User: The target is a trypsin from Mycobacteriaceae. The site mixes nonpolar patches with acidic and basic side chains and exposed backbone. How can a binder cover the greasy parts while satisfying the polar groups beside them?

Target: MSVASRLRGALGGAVLTAVALAPPALADGPLVFPGMEIIQGTQSCTLGFVDPDARIGLTAGHCAMDTDGPVYDSAGEVIGVLVIAGSNLRDGDRIDGTKYVIDYEAIKFRSDVAINDILPNGIRLERGGGIQPHTGLPVCRNGVTTGEACGTVTNVNNGWFEIDGLPADHGDSGSAVYSITSPGHGAIVGIARGTTRSVETGVVQTTAVSWSTILNQLREDLERTPDAPPPPGDSPDTAALPAPQEA

Starting minibinder: MSEEELERILKVGFKGAYNEDFEFSENSDPDEWKKRREKIRKKMRKGFRKALKDLGIDFKDLDKEREKRKKKDKDKDKSGKNKAKDVELN

Expert: The starting design lays two helices across target I56, V83, L215 and L222, sets a third near target E220, and pairs its C-terminal strand with the target's backbone. All structures and changes in binding described here are computed, with none measured.

User: Each round makes substitutions in the best binder so far, the template. What happens with E7->H and V87->R?

Expert: The pair is computed to be neutral, so the starting design remains the template. In the first helix, binder H7 trades hydrogen bonds to target G129 and W211 for one to the backbone of target R127. In the strand, binder R87 gives up valine's backbone pairing with target G92 and D93, pairing instead with target I95 and forming a salt bridge to E162. The pose shifts, and gains appear to offset losses.

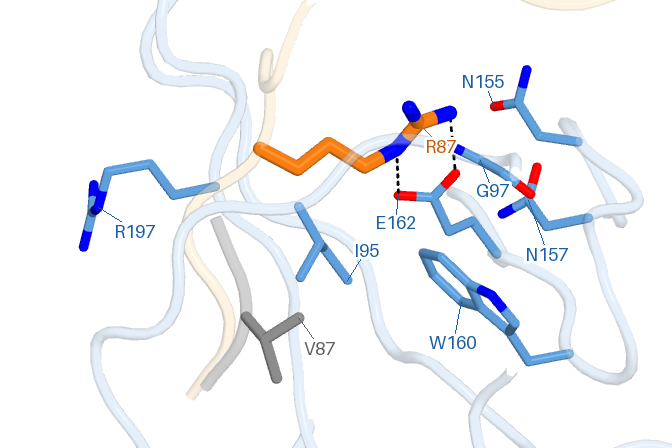
V87->R near target I95, W160 and E162, with the old binder laid onto the new pose (old side chain gray, new orange, target residues blue). Dashes in these pictures mark polar contacts in a single prediction; only those that persist from model to model count as bonds in the text.

User: What about L10->K with F24->D?

Expert: They are predicted to destabilize the complex severely and are dropped. In the template, binder L10 rests against target L215 and R219, and binder loop residue F24 against target V78 and R110. The variant cannot be placed reliably, so its contacts are unknown. Putting charges onto nonpolar surfaces is a plausible cause, though either substitution could be responsible.

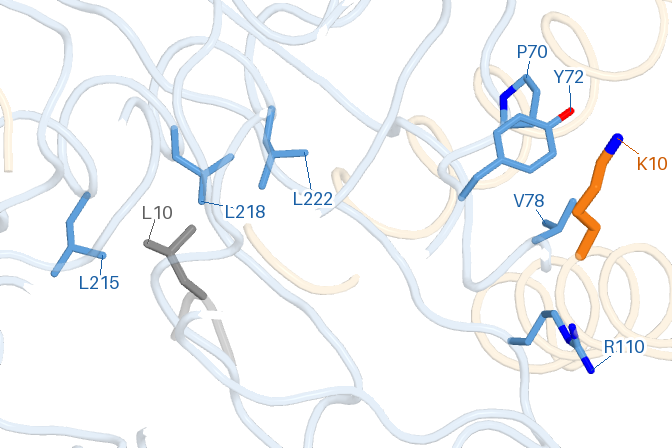
L10->K, with the variant laid onto the earlier pose, showing target L215, L218 and L222.

User: And K83->D with K85->M?

Expert: Predicted stability is essentially unchanged, and the template stays. Binder position 83 goes from a salt bridge with target E200 to a like charge beside it. Binder M85 loses the salt bridge to target E162 but keeps its backbone pairing and reaches target D96 and W160. The new packing may compensate for the poorer electrostatics.

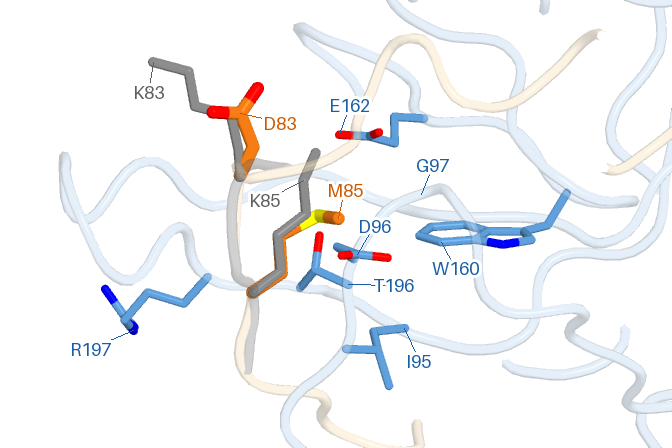
K85->M and K83->D, with target I95, D96, W160 and E162.

User: How do F24->I and F48->I fare?

Expert: Together they are predicted to stabilize the complex, and both enter the template. Binder I24 keeps the contacts with target V78 and R110. In the second helix, binder I48 still meets target E223 but exchanges target R219 for L222, a natural partner for an aliphatic group. Binder E3 also gains contacts with target G130 and L215. The smaller hydrophobic groups may fit better, but neither can be credited alone.

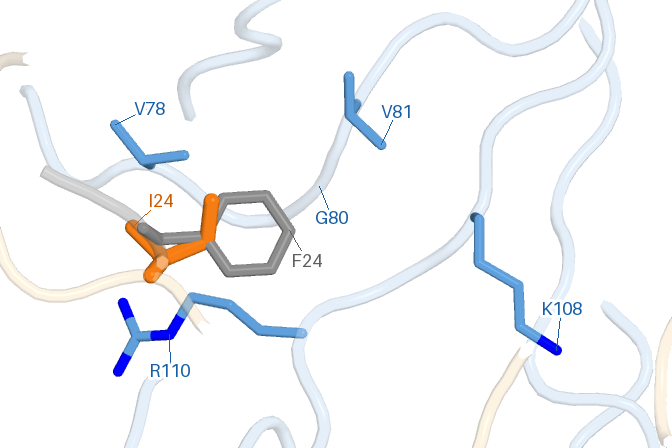
F24->I beside target V78, K108 and R110.

User: What do K11->L and A84->V do?

Expert: The computed effect is negligible, so neither is kept. Binder L11 loses lysine's salt bridge to target D51 and only grazes the surface. Binder V84 reproduces alanine's contacts with target R94 and V199. That salt bridge seems dispensable, although small adjustments elsewhere could mask its loss.

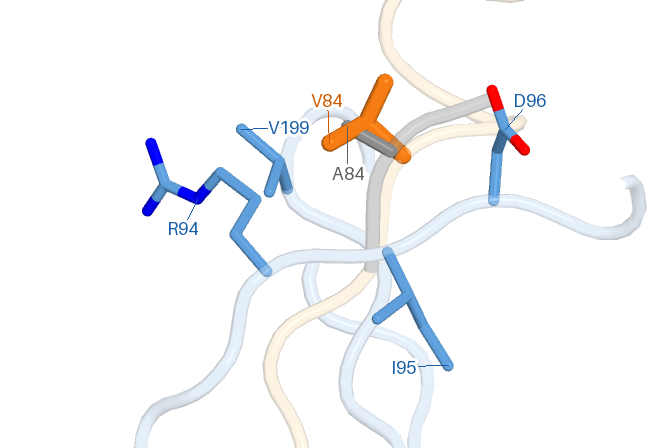
A84->V beside target R94 and V199.

User: Suppose the strand takes D86->K and L89->E.

Expert: This round is predicted to leave stability about level, and the template stands. Binder K86 loses the salt bridge to target R94. Binder E89 forms one with target R193, but gives up leucine's packing against target R90 and D91 and sits near the negative charges of target D91 and D103. Both positions retain their backbone hydrogen bonds, and the charge effects may cancel.

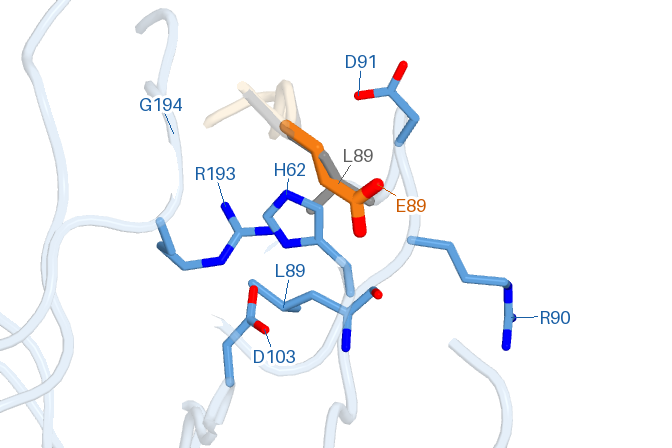
Binder L89->E among target H62, D91, D103 and R193.

User: And binder L89->N alone?

Expert: It is computed to be neither favorable nor unfavorable, so leucine stays. Asparagine remains against target H62 and D91, loses target R90, and hydrogen-bonds to target R193. In these polar surroundings, a hydrogen bond can apparently stand in for some packing.

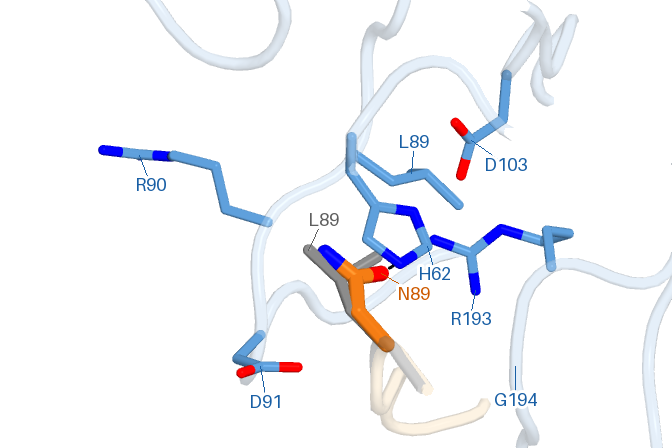
Binder L89->N among target H62, R90, D91 and R193.

User: What about I48->V with L89->S?

Expert: Predicted binding hardly moves, and neither is adopted. The shorter binder V48 largely withdraws from target L222 and E223. Binder S89 keeps contact with target H62 and adds hydrogen bonds to target D91 and R193. Either both effects are small or they balance.

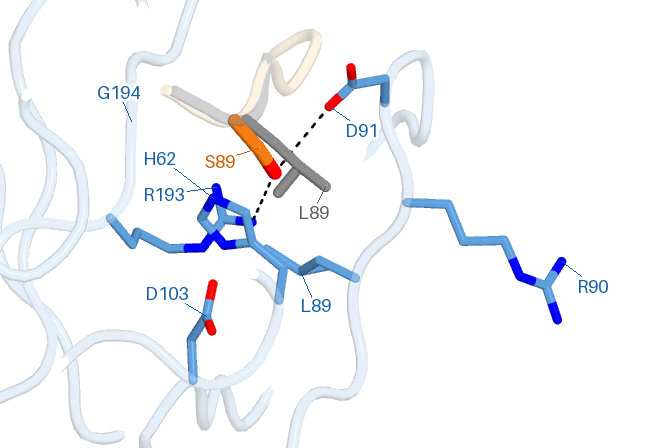
Binder L89->S among target H62, D91 and R193.

User: What comes of N82->H and D86->L?

Expert: The complex is predicted to be about as stable as before, leaving the template in place. Binder H82 loses asparagine's contact with target D96. Binder L86 loses both the salt bridge to target R94 and the backbone pairing with target R197. Hydrogen bonds appear elsewhere, including binder D21 to target S111, but the local contacts do not explain the tolerance.

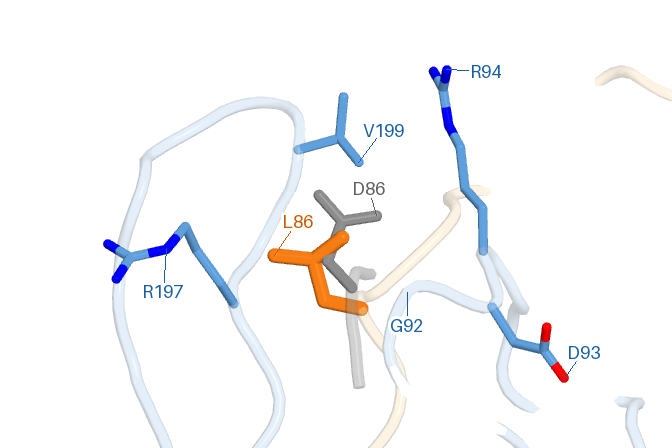
D86->L near target R94 and R197.

User: And K85->Y?

Expert: This substitution is computed to be favorable and joins the template. Binder Y85 preserves the backbone pairing with target I95 and replaces the salt bridge to target E162 with a hydrogen bond. It also extends the packing to target I95, D96, W160 and S198. Methionine here reaches W160 without a net gain, albeit alongside another substitution, so tyrosine's advantage may be that it combines a broad ring with a polar partner for E162.

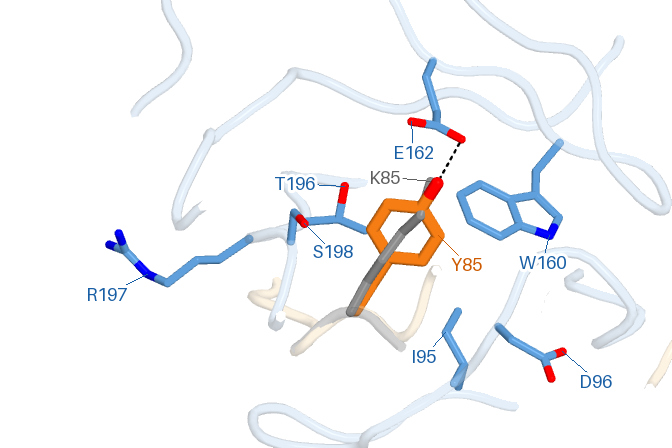
K85->Y among target I95, W160, E162 and T196.

User: How about Y18->R with K76->R?

Expert: The pair is predicted to destabilize the complex and is set aside. Binder R18 gives up tyrosine's packing against target R55 for a hydrogen bond to the backbone of target D53. Binder position 76, previously just brushing target T98, now brings positive charge near target K99. Lost packing, repulsion or both could account for the result.

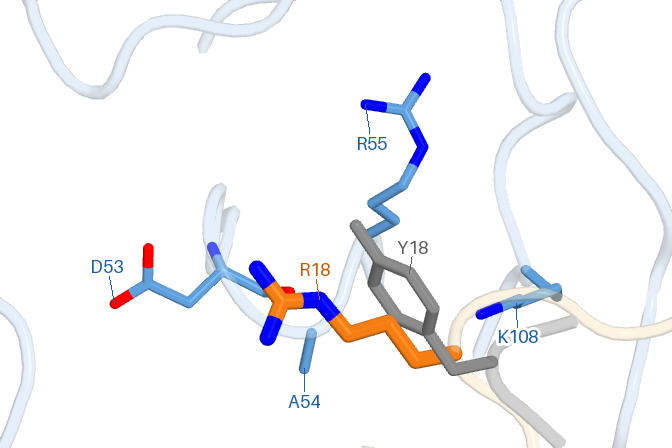
Y18->R near target D53, A54 and R55.

User: What happens with F14->H and K76->E?

Expert: They are computed to be strongly unfavorable, so the template is retained. Binder F14 occupies a nonpolar patch formed by target A54, I56 and L218. With histidine the pose shifts, and that packing gives way to backbone hydrogen bonds with target R55 and I115. Binder L6 loses its contacts too, while binder E76 meets target K99 but approaches acidic target D96. Losing the phenylalanine anchor is a likely cause, though this round does not isolate it.

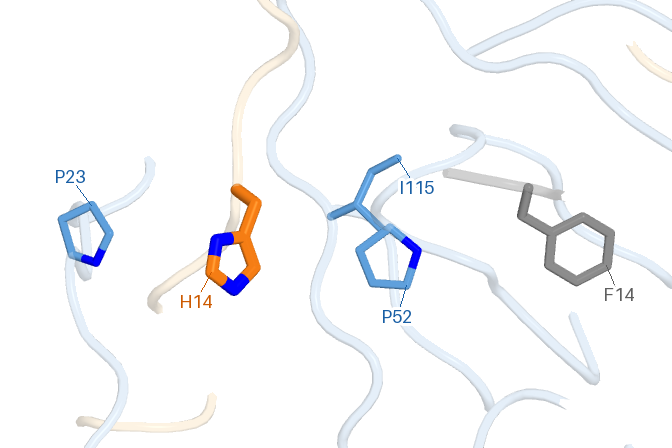
F14->H near target P23, P52 and I115, with the old binder laid onto the new pose.

User: And E3->L with A84->E?

Expert: These are predicted to stabilize the complex, and both are carried forward. Binder L3 exchanges glutamate's hydrogen bond to target G130 and contact with target L215 for packing against target G130, I131, W211 and S212. Binder E84 keeps alanine's contacts with target R94 and V199, without a salt bridge. Leucine's fit to a largely nonpolar patch is the more visible explanation, but the contributions cannot be separated.

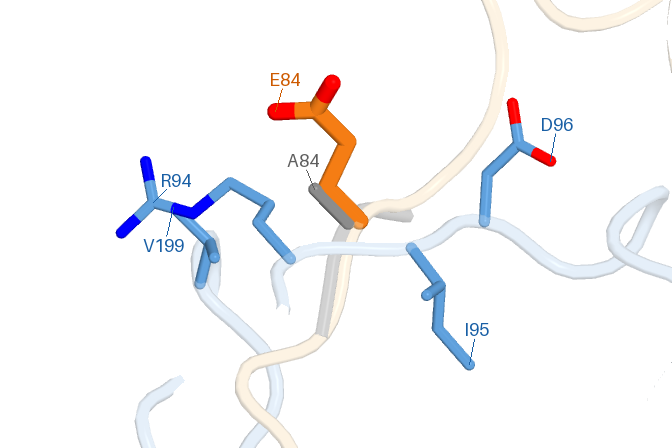
A84->E beside target R94 and V199.

User: What about E38->K and K42->R in the second helix?

Expert: No appreciable change in binding is predicted, and neither is kept. Binder position 38 has no lasting contact with either side chain, and binder R42 only skims target D227. Both probably lie too far toward the rim to matter much.

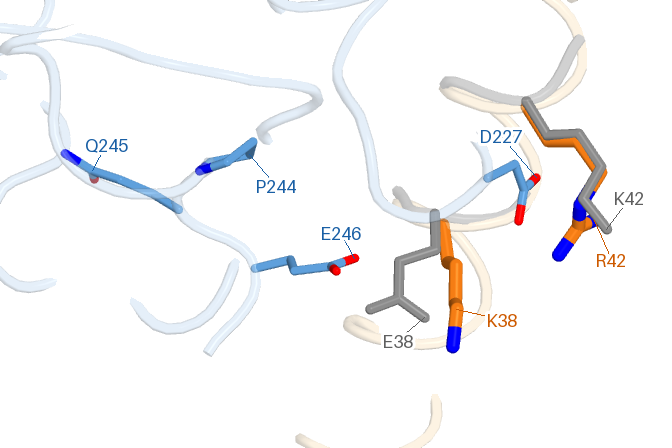
K42->R and E38->K, with target D227, P244 and E246.

User: How do L6->K and W33->L compare with the template?

Expert: They come out even in computed stability, so the template holds. Binder K6 still lies along target L215 and N216 and adds hydrogen bonds to target S212 and N216, as suits a hydrocarbon stem with a polar tip. Binder L33 keeps target P70 but loses tryptophan's reach to target D68, G69 and V81. A gain at one position may hide a loss at the other.

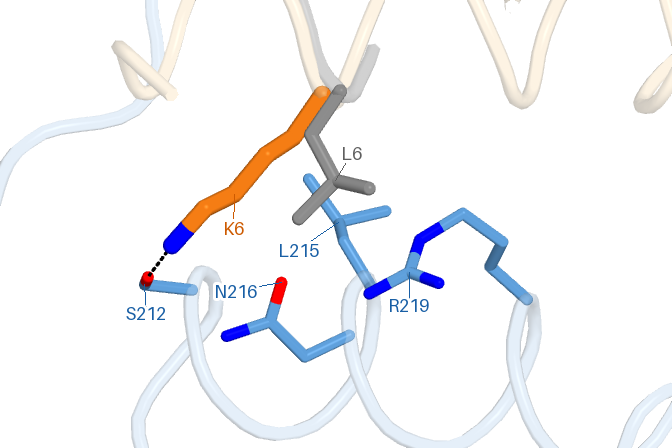
L6->K beside target S212, L215 and N216.

User: What does M44->Q do?

Expert: It is computed to be unfavorable, and methionine stays. From the second helix, binder M44 nestles against target I56 and L222, whereas glutamine makes only glancing contact with those residues and target V83. The side chains are similar in length, which suggests that the polar amide is a poor match for this hydrophobic patch.

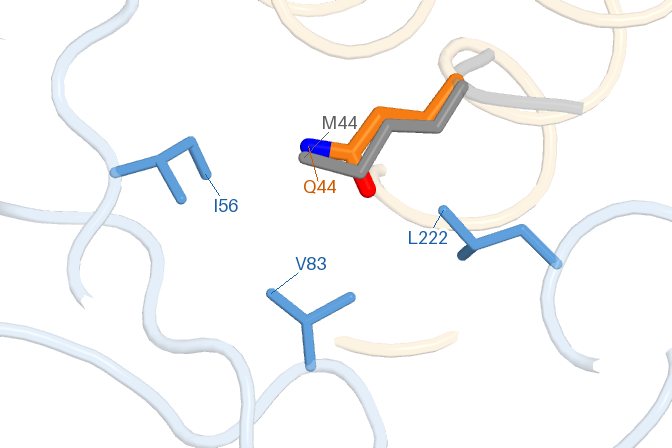
M44->Q among target I56, V83 and L222.

User: And E88->R?

Expert: Reversing this charge is predicted to be neutral, so glutamate remains. Binder R88 loses a side-chain hydrogen bond to target T195 but retains the bonds from its backbone to target R193 and T195. This position seems to contribute mainly through its main chain.

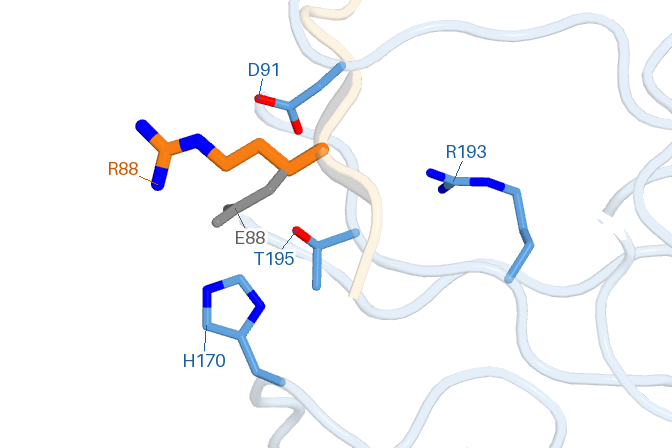
E88->R near target H170, R193 and T195.

User: What does binder L89->N do on the current template?

Expert: Again the predicted stability is little changed, and leucine is kept. Asparagine holds the contact with target H62 and trades packing against target R90 and D91 for hydrogen bonds to target R193 and the backbone of the target's own L89. The exchange looks even in this background too.

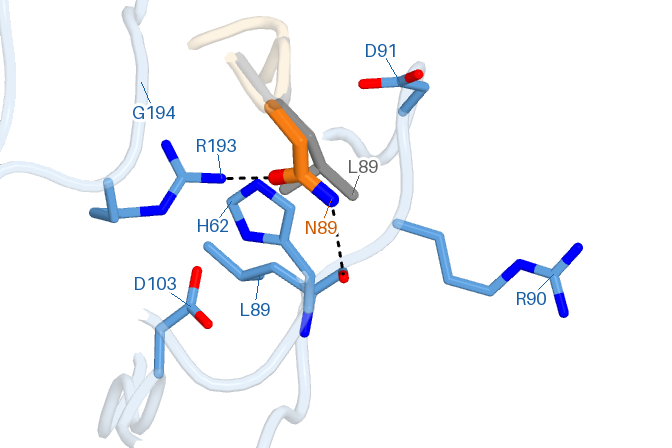
Binder L89->N among target H62, L89, D91 and R193.

User: Which design is best overall?

Expert: It carries E3->L, F24->I, F48->I, A84->E and K85->Y. Its computed binding is far more favorable than the starting design's, and its interface is confidently predicted.

Final minibinder: MSLEELERILKVGFKGAYNEDFEISENSDPDEWKKRREKIRKKMRKGIRKALKDLGIDFKDLDKEREKRKKKDKDKDKSGKNKEYDVELN

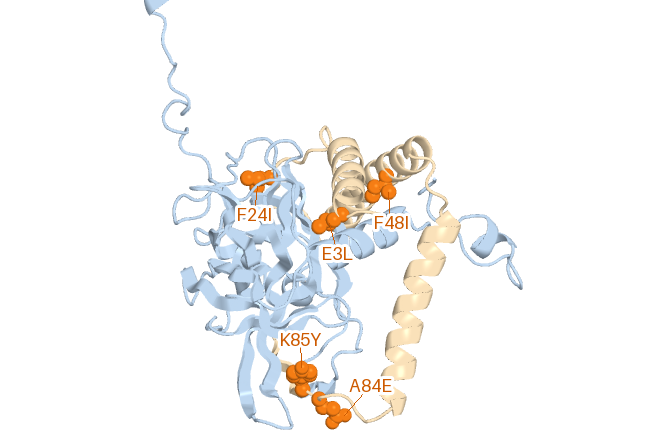
The whole final complex, with the target pale blue, the binder pale orange and side chains that differ from the start as orange spheres.

User: So what does this target want from a binder?

Expert: The predictions favor a hydrophobic helical face: binder L3 against target I131 and W211, binder L10 and F14 around target L218, and binder M44 and I48 at target L222, with binder I24 in the adjoining loop. The evidence is cleanest for M44, since the others change only in pairs.

Along the strand, they favor backbone pairing plus tyrosine at binder position 85, which meets target W160 while hydrogen-bonding to target E162. Binder positions 86, 88 and 89 accept varied side chains, and no new salt bridge brings a net predicted gain.

They disfavor a polar amide at binder position 44, and the paired rounds argue for caution with charged or polar replacements for binder L10, F14, Y18 and I24, and with charges at binder position 76 that approach like charges on the target.